Student: Which surface of the target does the binder cover? The target is a RimI-like acetylase from Ectothiorhodospiraceae.

Target sequence: MRQGTSDDYFDWRPATTDDIPVVRRVAAETWWQCYRGMISDGQIRYMLDWMYAPELLRRELQGLVNWLLLVRRVDRAVAGFAAWAPHDGAAARLHKLYVHPDHQRRGGAMLLLEAVTRQVTHAGHSALTLTVNRSNDEALAFYRRAGFVCQGQQCKEIGGGFVMDDYVMALSLEQAAGPATDRKSG

Starting 65-residue minibinder: MKISFTYEGYSDFSASYDEDKNLLTVKLNGKTISLKFKKGVSLDAVKKLVQNLFDFYLYQKKLEE

Here is the predicted structure of the unmutated complex.
Amino acid sequence: MRQGTSDDYFDWRPATTDDIPVVRRVAAETWWQCYRGMISDGQIRYMLDWMYAPELLRRELQGLVNWLLLVRRVDRAVAGFAAWAPHDGAAARLHKLYVHPDHQRRGGAMLLLEAVTRQVTHAGHSALTLTVNRSNDEALAFYRRAGFVCQGQQCKEIGGGFVMDDYVMALSLEQAAGPATDRKSG
Amino acid sequence: MKISFTYEGYSDFSASYDEDKNLLTVKLNGKTISLKFKKGVSLDAVKKLVQNLFDFYLYQKKLEE
């Protein structure tokens, strides 16, 4: 039975400032795996030091950015992370959803996304949005299975040479809190 | 050939990839970053890096609020 198999291997928890070193380690391992040989080693180090600076992560964790860690049940090792923040009034935006390559294909990404969705719903947001490159068929399929839909026929077309086409995808959420929830009768 | 990356509603983020020079230039929140890609790197790899930088820009923008 495939139902609940990700729950057998993974759990999740909110990140705290104590988790900054492990977030930086997972990010570094992912960046080196993805970009080694494409840009210089010095550029990779610069980007990691800038994007995942401990002070920056501390400010994010103390502010509006919500980080979740995917952990292995067997040893509580961090296997991935997700991040979301309020975006545009009633909506929230998924900014990151990563599972370390060594831990992929075991349902961890879906477990993280479901956890994000619950947090976003609990916070009172009406939608969870994200942007994904149109050429990323695996990500598009993943988010469609999770119930996300493209927000338009063509998410963006802009002149001036070539323009990267991104899809804005959204998951509509029912309000989880408060007595004044808008539910359809039915 | 140059390829522009823009996101509607985010005028303080832009990126441009010069395929002839294999050079990605990104402007975000007044900072300019240049990344030199090795020859033969696919445009898809460049696009993924731009997406990662846009996600990072969104975090920085939220911190400024």

Tutor: It covers a helical, largely hydrophobic face including W31, Y35, M47 and W50, a more polar sheet around R93 and H95, and loops at M38 and F162. None of these binders has been made or tested; structures and outcomes alike are predictions.

Student: Frankly, are Y7L and F56G together bad news for binding?

Tutor: Yes, predicted binding suffers. Binder Y7 hydrogen-bonds to target D166, which leucine cannot do; it lies against target K156 instead. Glycine removes the ring that rests on target W50, M51 and L56, and the binder shifts. Either loss could be responsible.

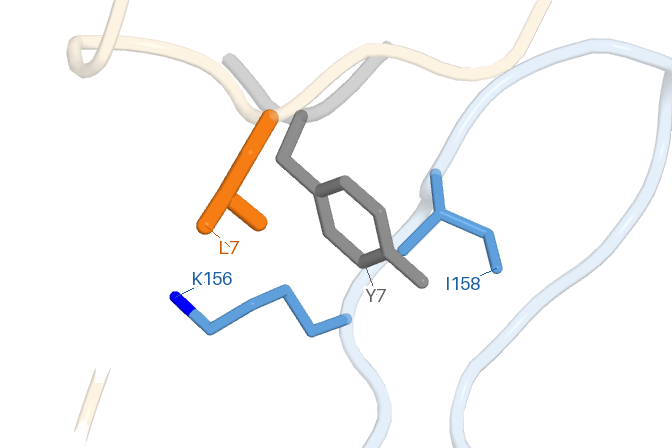
Y7L near target K156 and I158, with the old binder overlaid on the new pose, old side chain gray, new orange and target residues blue. These views use one predicted model apiece and draw its polar contacts as dashes; the text goes by what most predictions agree on, which may be fewer bonds.

Student: What would you expect L63M to do to binding strength?

Tutor: Probably nothing. On the binder's helix, methionine leans on target R59 and E60 just as leucine does. We keep the starting design.

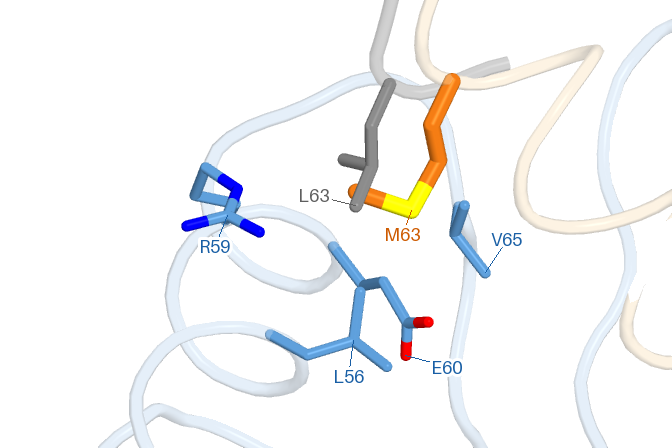
L63M beside target L56, R59, E60 and V65.

Student: Tighter or looser after L49Y?

Tutor: Much looser, by prediction. The helix's leucine nestles against target W31 and Y35. With tyrosine, no reliable pose emerges, so its contacts are unknown; the rigid ring may be too bulky.

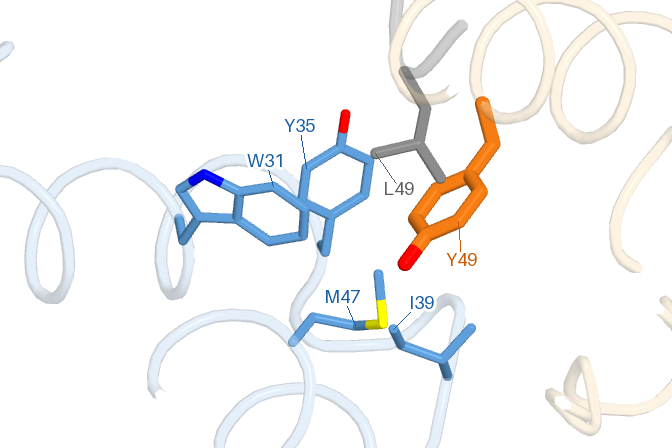
L49Y with target W31, Y35, I39 and M47.

Student: Are M1V and L35S likely to make the binder stickier?

Tutor: No, likely less sticky. Valine loses the terminal methionine's contact with target F162. On the binder's fourth strand, serine keeps target Q43 but loses M47. Both give up hydrophobic contact, so neither can be singled out.

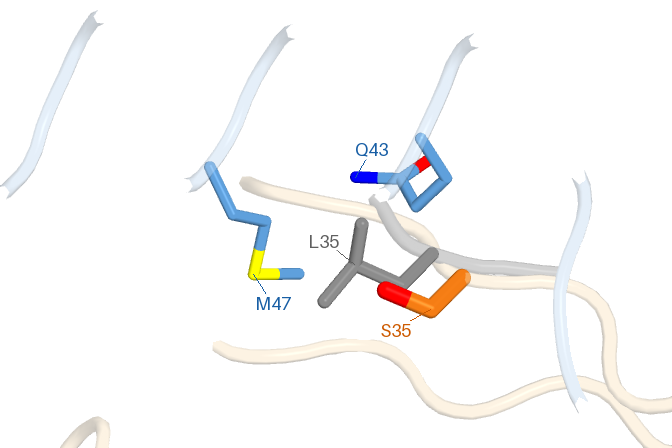
L35S beside target Q43 and M47.

Student: Does F54E damage binding?

Tutor: It does; predicted binding suffers. This helix phenylalanine only grazes target R93, and glutamate finds no lasting partner. Elsewhere, binder Y7 loses its hydrogen bond to target D166 as contacts rearrange. Perhaps the ring supports the binder's own fold.

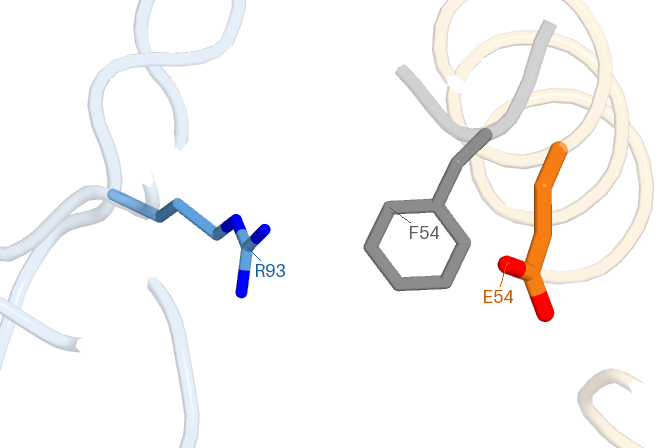
F54E near target R93.

Student: Is K62I bad news?

Tutor: No, the prediction is neutral. Near the helix's end, lysine's hydrogen bond to the backbone of target P86 gives way to isoleucine contacting target H95, possibly an even trade. The starting design stays.

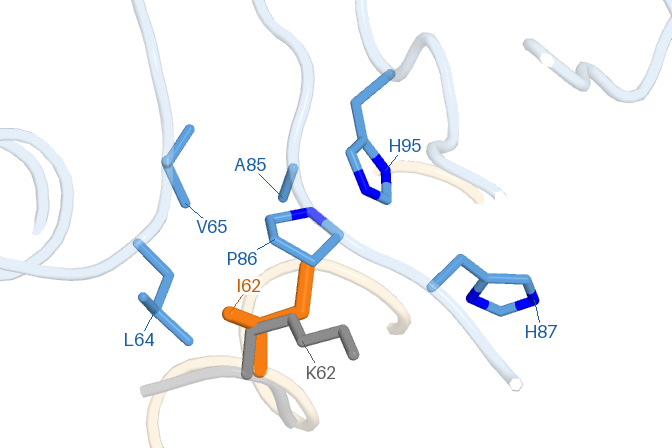
K62I among target L64, V65, A85, P86, H87 and H95.

Student: What would you expect from F5W with Q51L?

Tutor: Probably stronger binding, and this variant becomes the current lead. On the first strand, tryptophan keeps phenylalanine's contact with target M164. On the helix, leucine settles against target T131, which glutamine only brushes. Binder D55 also gains a salt bridge to target R93. Better hydrophobic packing may help, but the credit belongs to the pair.

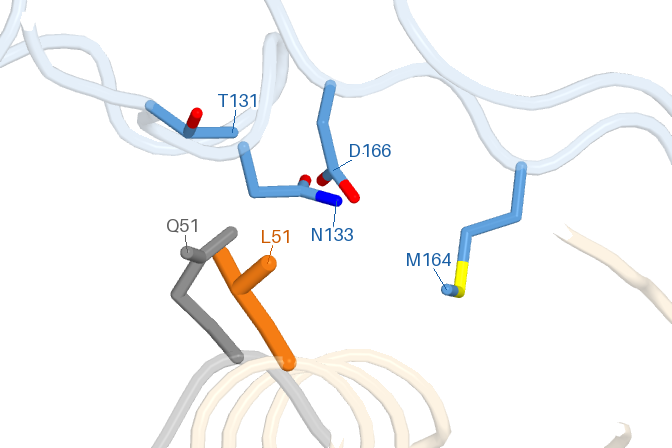
Q51L with target T131, N133, M164 and D166.

Student: Tighter or looser with D44S?

Tutor: Neither, in the model. Serine keeps this helix position's hydrogen bond to target S135, so the charge seems dispensable. The current lead stands.

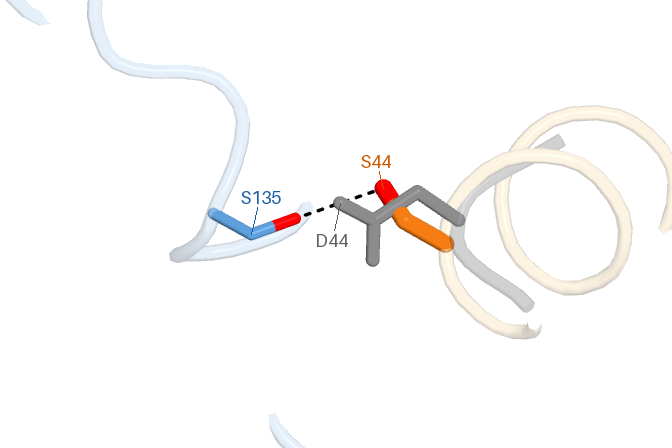
D44S beside target S135.

Student: Is L49M likely to make it stickier?

Tutor: No, likely unchanged, and we keep leucine. Methionine meets the same target rings, W31 and Y35. Given tyrosine's result, this spot seems to suit a slimmer, nonaromatic side chain.

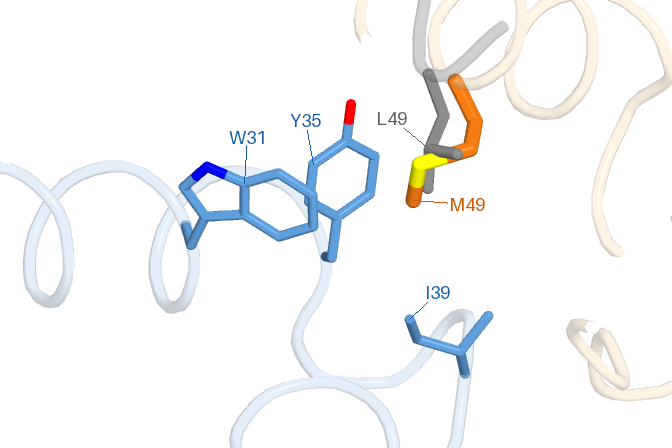
L49M with target W31, Y35 and I39.

Student: Assess whether L51T with L63N damages binding.

Tutor: It doesn't; predicted binding is stable. Threonine trades leucine's contact with target T131 for a hydrogen bond to target D166, while asparagine only skims target R59, E60 and V65. Both positions may tolerate polar residues, though opposing effects could cancel. Neither mutation is kept.

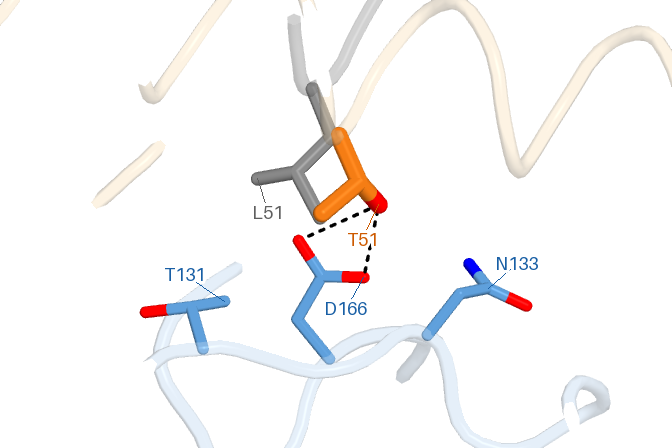
L51T near target T131, N133 and D166.

Student: Honestly, are L53D and F56M bad news?

Tutor: Yes, predicted binding suffers badly. Binder L53 sits against target M47 and M51; aspartate instead hydrogen-bonds to target W31, Y35 and Y98. The binder shifts, and its residue 56 leaves target W50, M51 and L56 for the area around H95 and K96. Burying a charge may cost more than those bonds repay, but the lost ring could matter too.

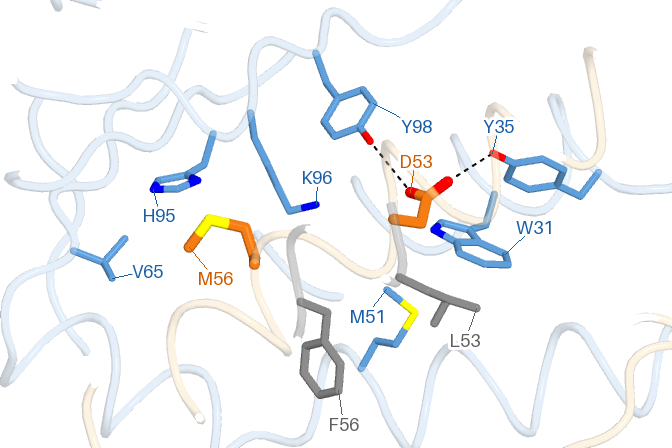
F56M and L53D with target W31, Y35, M51, V65, H95, K96 and Y98.

Student: What should K38Y do to binding?

Tutor: Probably strengthen it, and it joins the current lead. This binder loop residue keeps its backbone hydrogen bond to target M38, and the ring extends its contact from target G37 and M38 to I39. A broad, flat side chain plausibly covers that loop better.

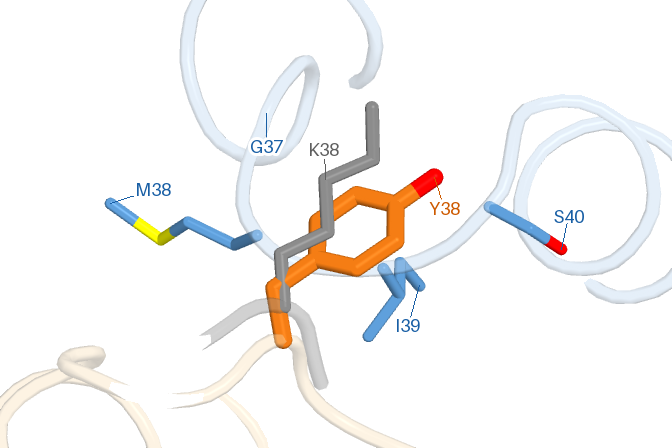
K38Y against target G37, M38, I39 and S40.

Student: Tighter or looser after D55E?

Tutor: Tighter, by prediction, so we carry it forward. Glutamate keeps the salt bridge to target R93 and adds a hydrogen bond to target H95. Its extra methylene probably lets it reach both from the helix.

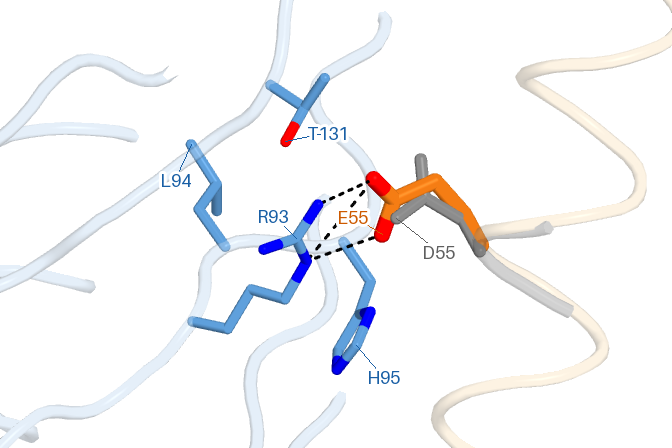
D55E with target R93, L94, H95 and T131.

Student: Are L53M and Y59I likely to make it stickier?

Tutor: Yes, likely stickier, and both enter the current lead. Methionine keeps target M47 and exchanges M51 for W50. Farther along the helix, isoleucine retains tyrosine's contacts with target E60 and H95 but gives up V65 and K96. Binder I33 and K62 gain target Y46 and L64, respectively. The helix may seat better, though neither mutation is seen alone.

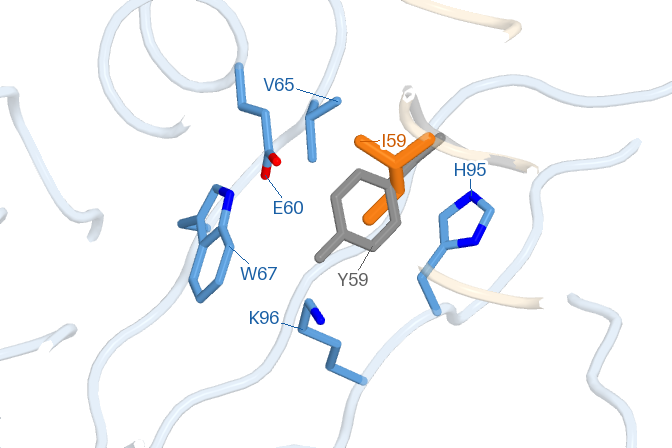
Y59I among target E60, V65, W67, H95 and K96.

Student: Does Y38F damage binding?

Tutor: It doesn't; modelled binding holds. Phenylalanine covers the same target loop, G37 through S40, and keeps the backbone hydrogen bond, suggesting that the ring matters more than the hydroxyl. Tyrosine stays.

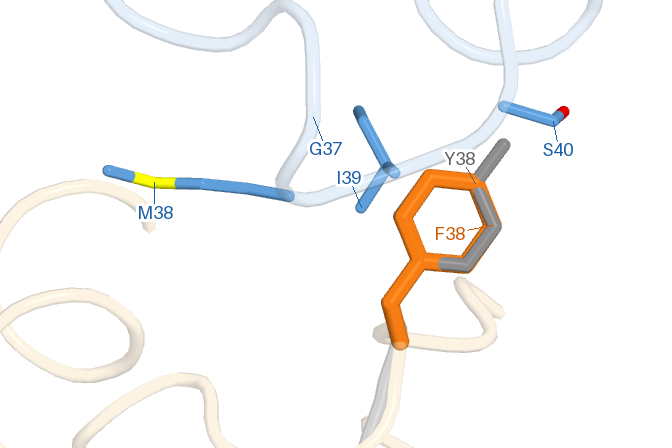
Y38F against target G37, M38, I39 and S40.

Student: Are K48R and N52D bad news?

Tutor: No, the prediction is neutral. Arginine, like lysine, hardly reaches target Y35 and N133. Aspartate turns asparagine's glancing contact with target Y35 into a hydrogen bond, perhaps offset by the cost of shedding water. Neither helix mutation is kept.

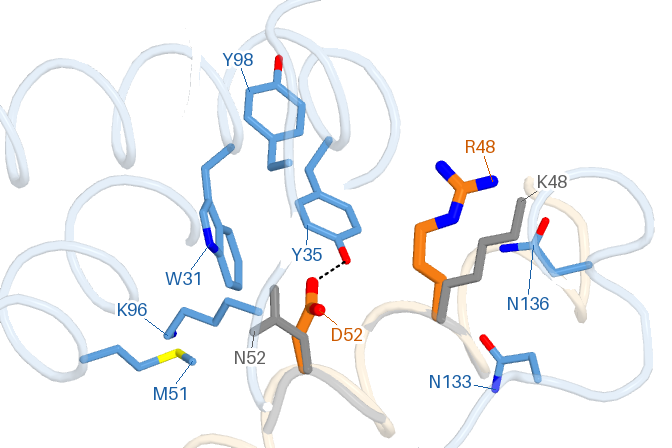
N52D and K48R with target W31, Y35, M51, K96, Y98, N133 and N136.

Student: What would you expect F56L to do?

Tutor: Probably weaken binding, so phenylalanine stays. Leucine keeps target M51 but loses target W50 and L56. With this position changed alone, the ring's reach looks important, which also fits the earlier variants carrying glycine or methionine here.

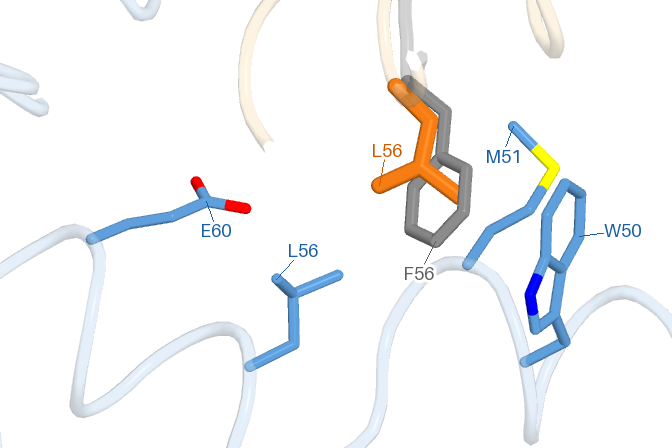
Binder mutation F56L near target W50, M51, L56 and E60.

Student: Tighter or looser with E8T?

Tutor: Neither, as predicted, so the current lead stands. This binder loop residue hydrogen-bonds to target Q154 through backbone before and after, which may explain why its side chain matters little.

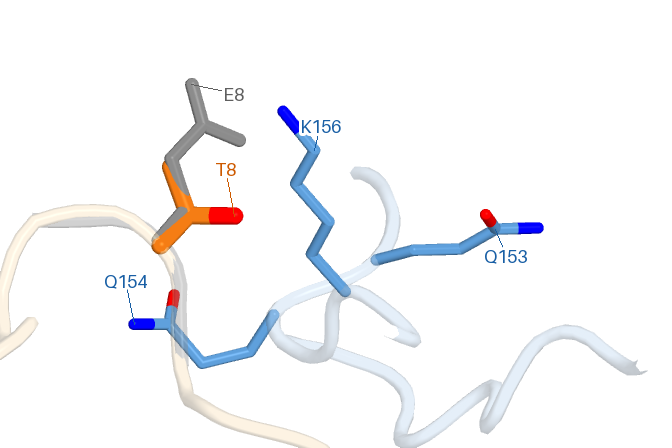
E8T near target Q153, Q154 and K156.

Student: Which design is best overall, and what does this target want?

Tutor: The best carries F5W, Q51L, K38Y, D55E, L53M and Y59I. It is predicted to bind far better than the start, with a confidently modelled interface.

Final sequence: MKISWTYEGYSDFSASYDEDKNLLTVKLNGKTISLKFYKGVSLDAVKKLVLNMFEFYLIQKKLEE

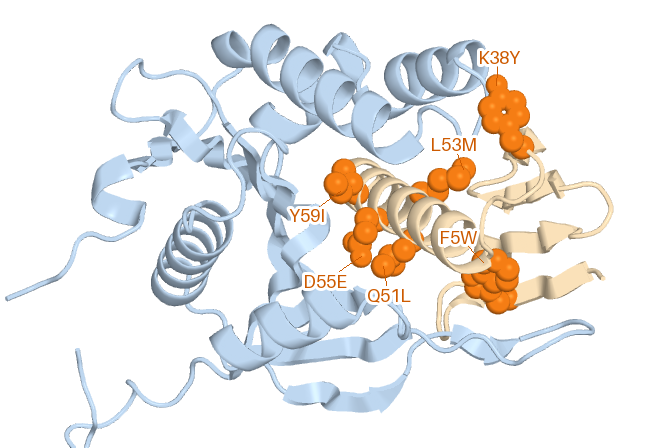
The final complex, with the target pale blue, the binder pale orange and side chains that differ from the start as orange spheres.

Tutor: The predictions favor a hydrophobic helix face: leucine or methionine at binder 49 against target W31 and Y35, a similar residue at 53 against M47, and phenylalanine at 56 spanning target W50, M51 and L56. Around it, they favor a ring at binder 38 over the target's M38 loop and glutamate at 55 reaching target R93 and H95. Binder W5 with L51, and M53 with I59, are supported only as pairs. Binder positions 8, 44, 62 and 63 tolerate the substitutions tried.

They argue against tyrosine at binder 49, a smaller side chain at 56 and glutamate at 54. Less certainly, since these mutations come paired, they disfavor aspartate at 53, losing the hydrogen bond from binder Y7 to target D166, and trimming binder M1 and L35.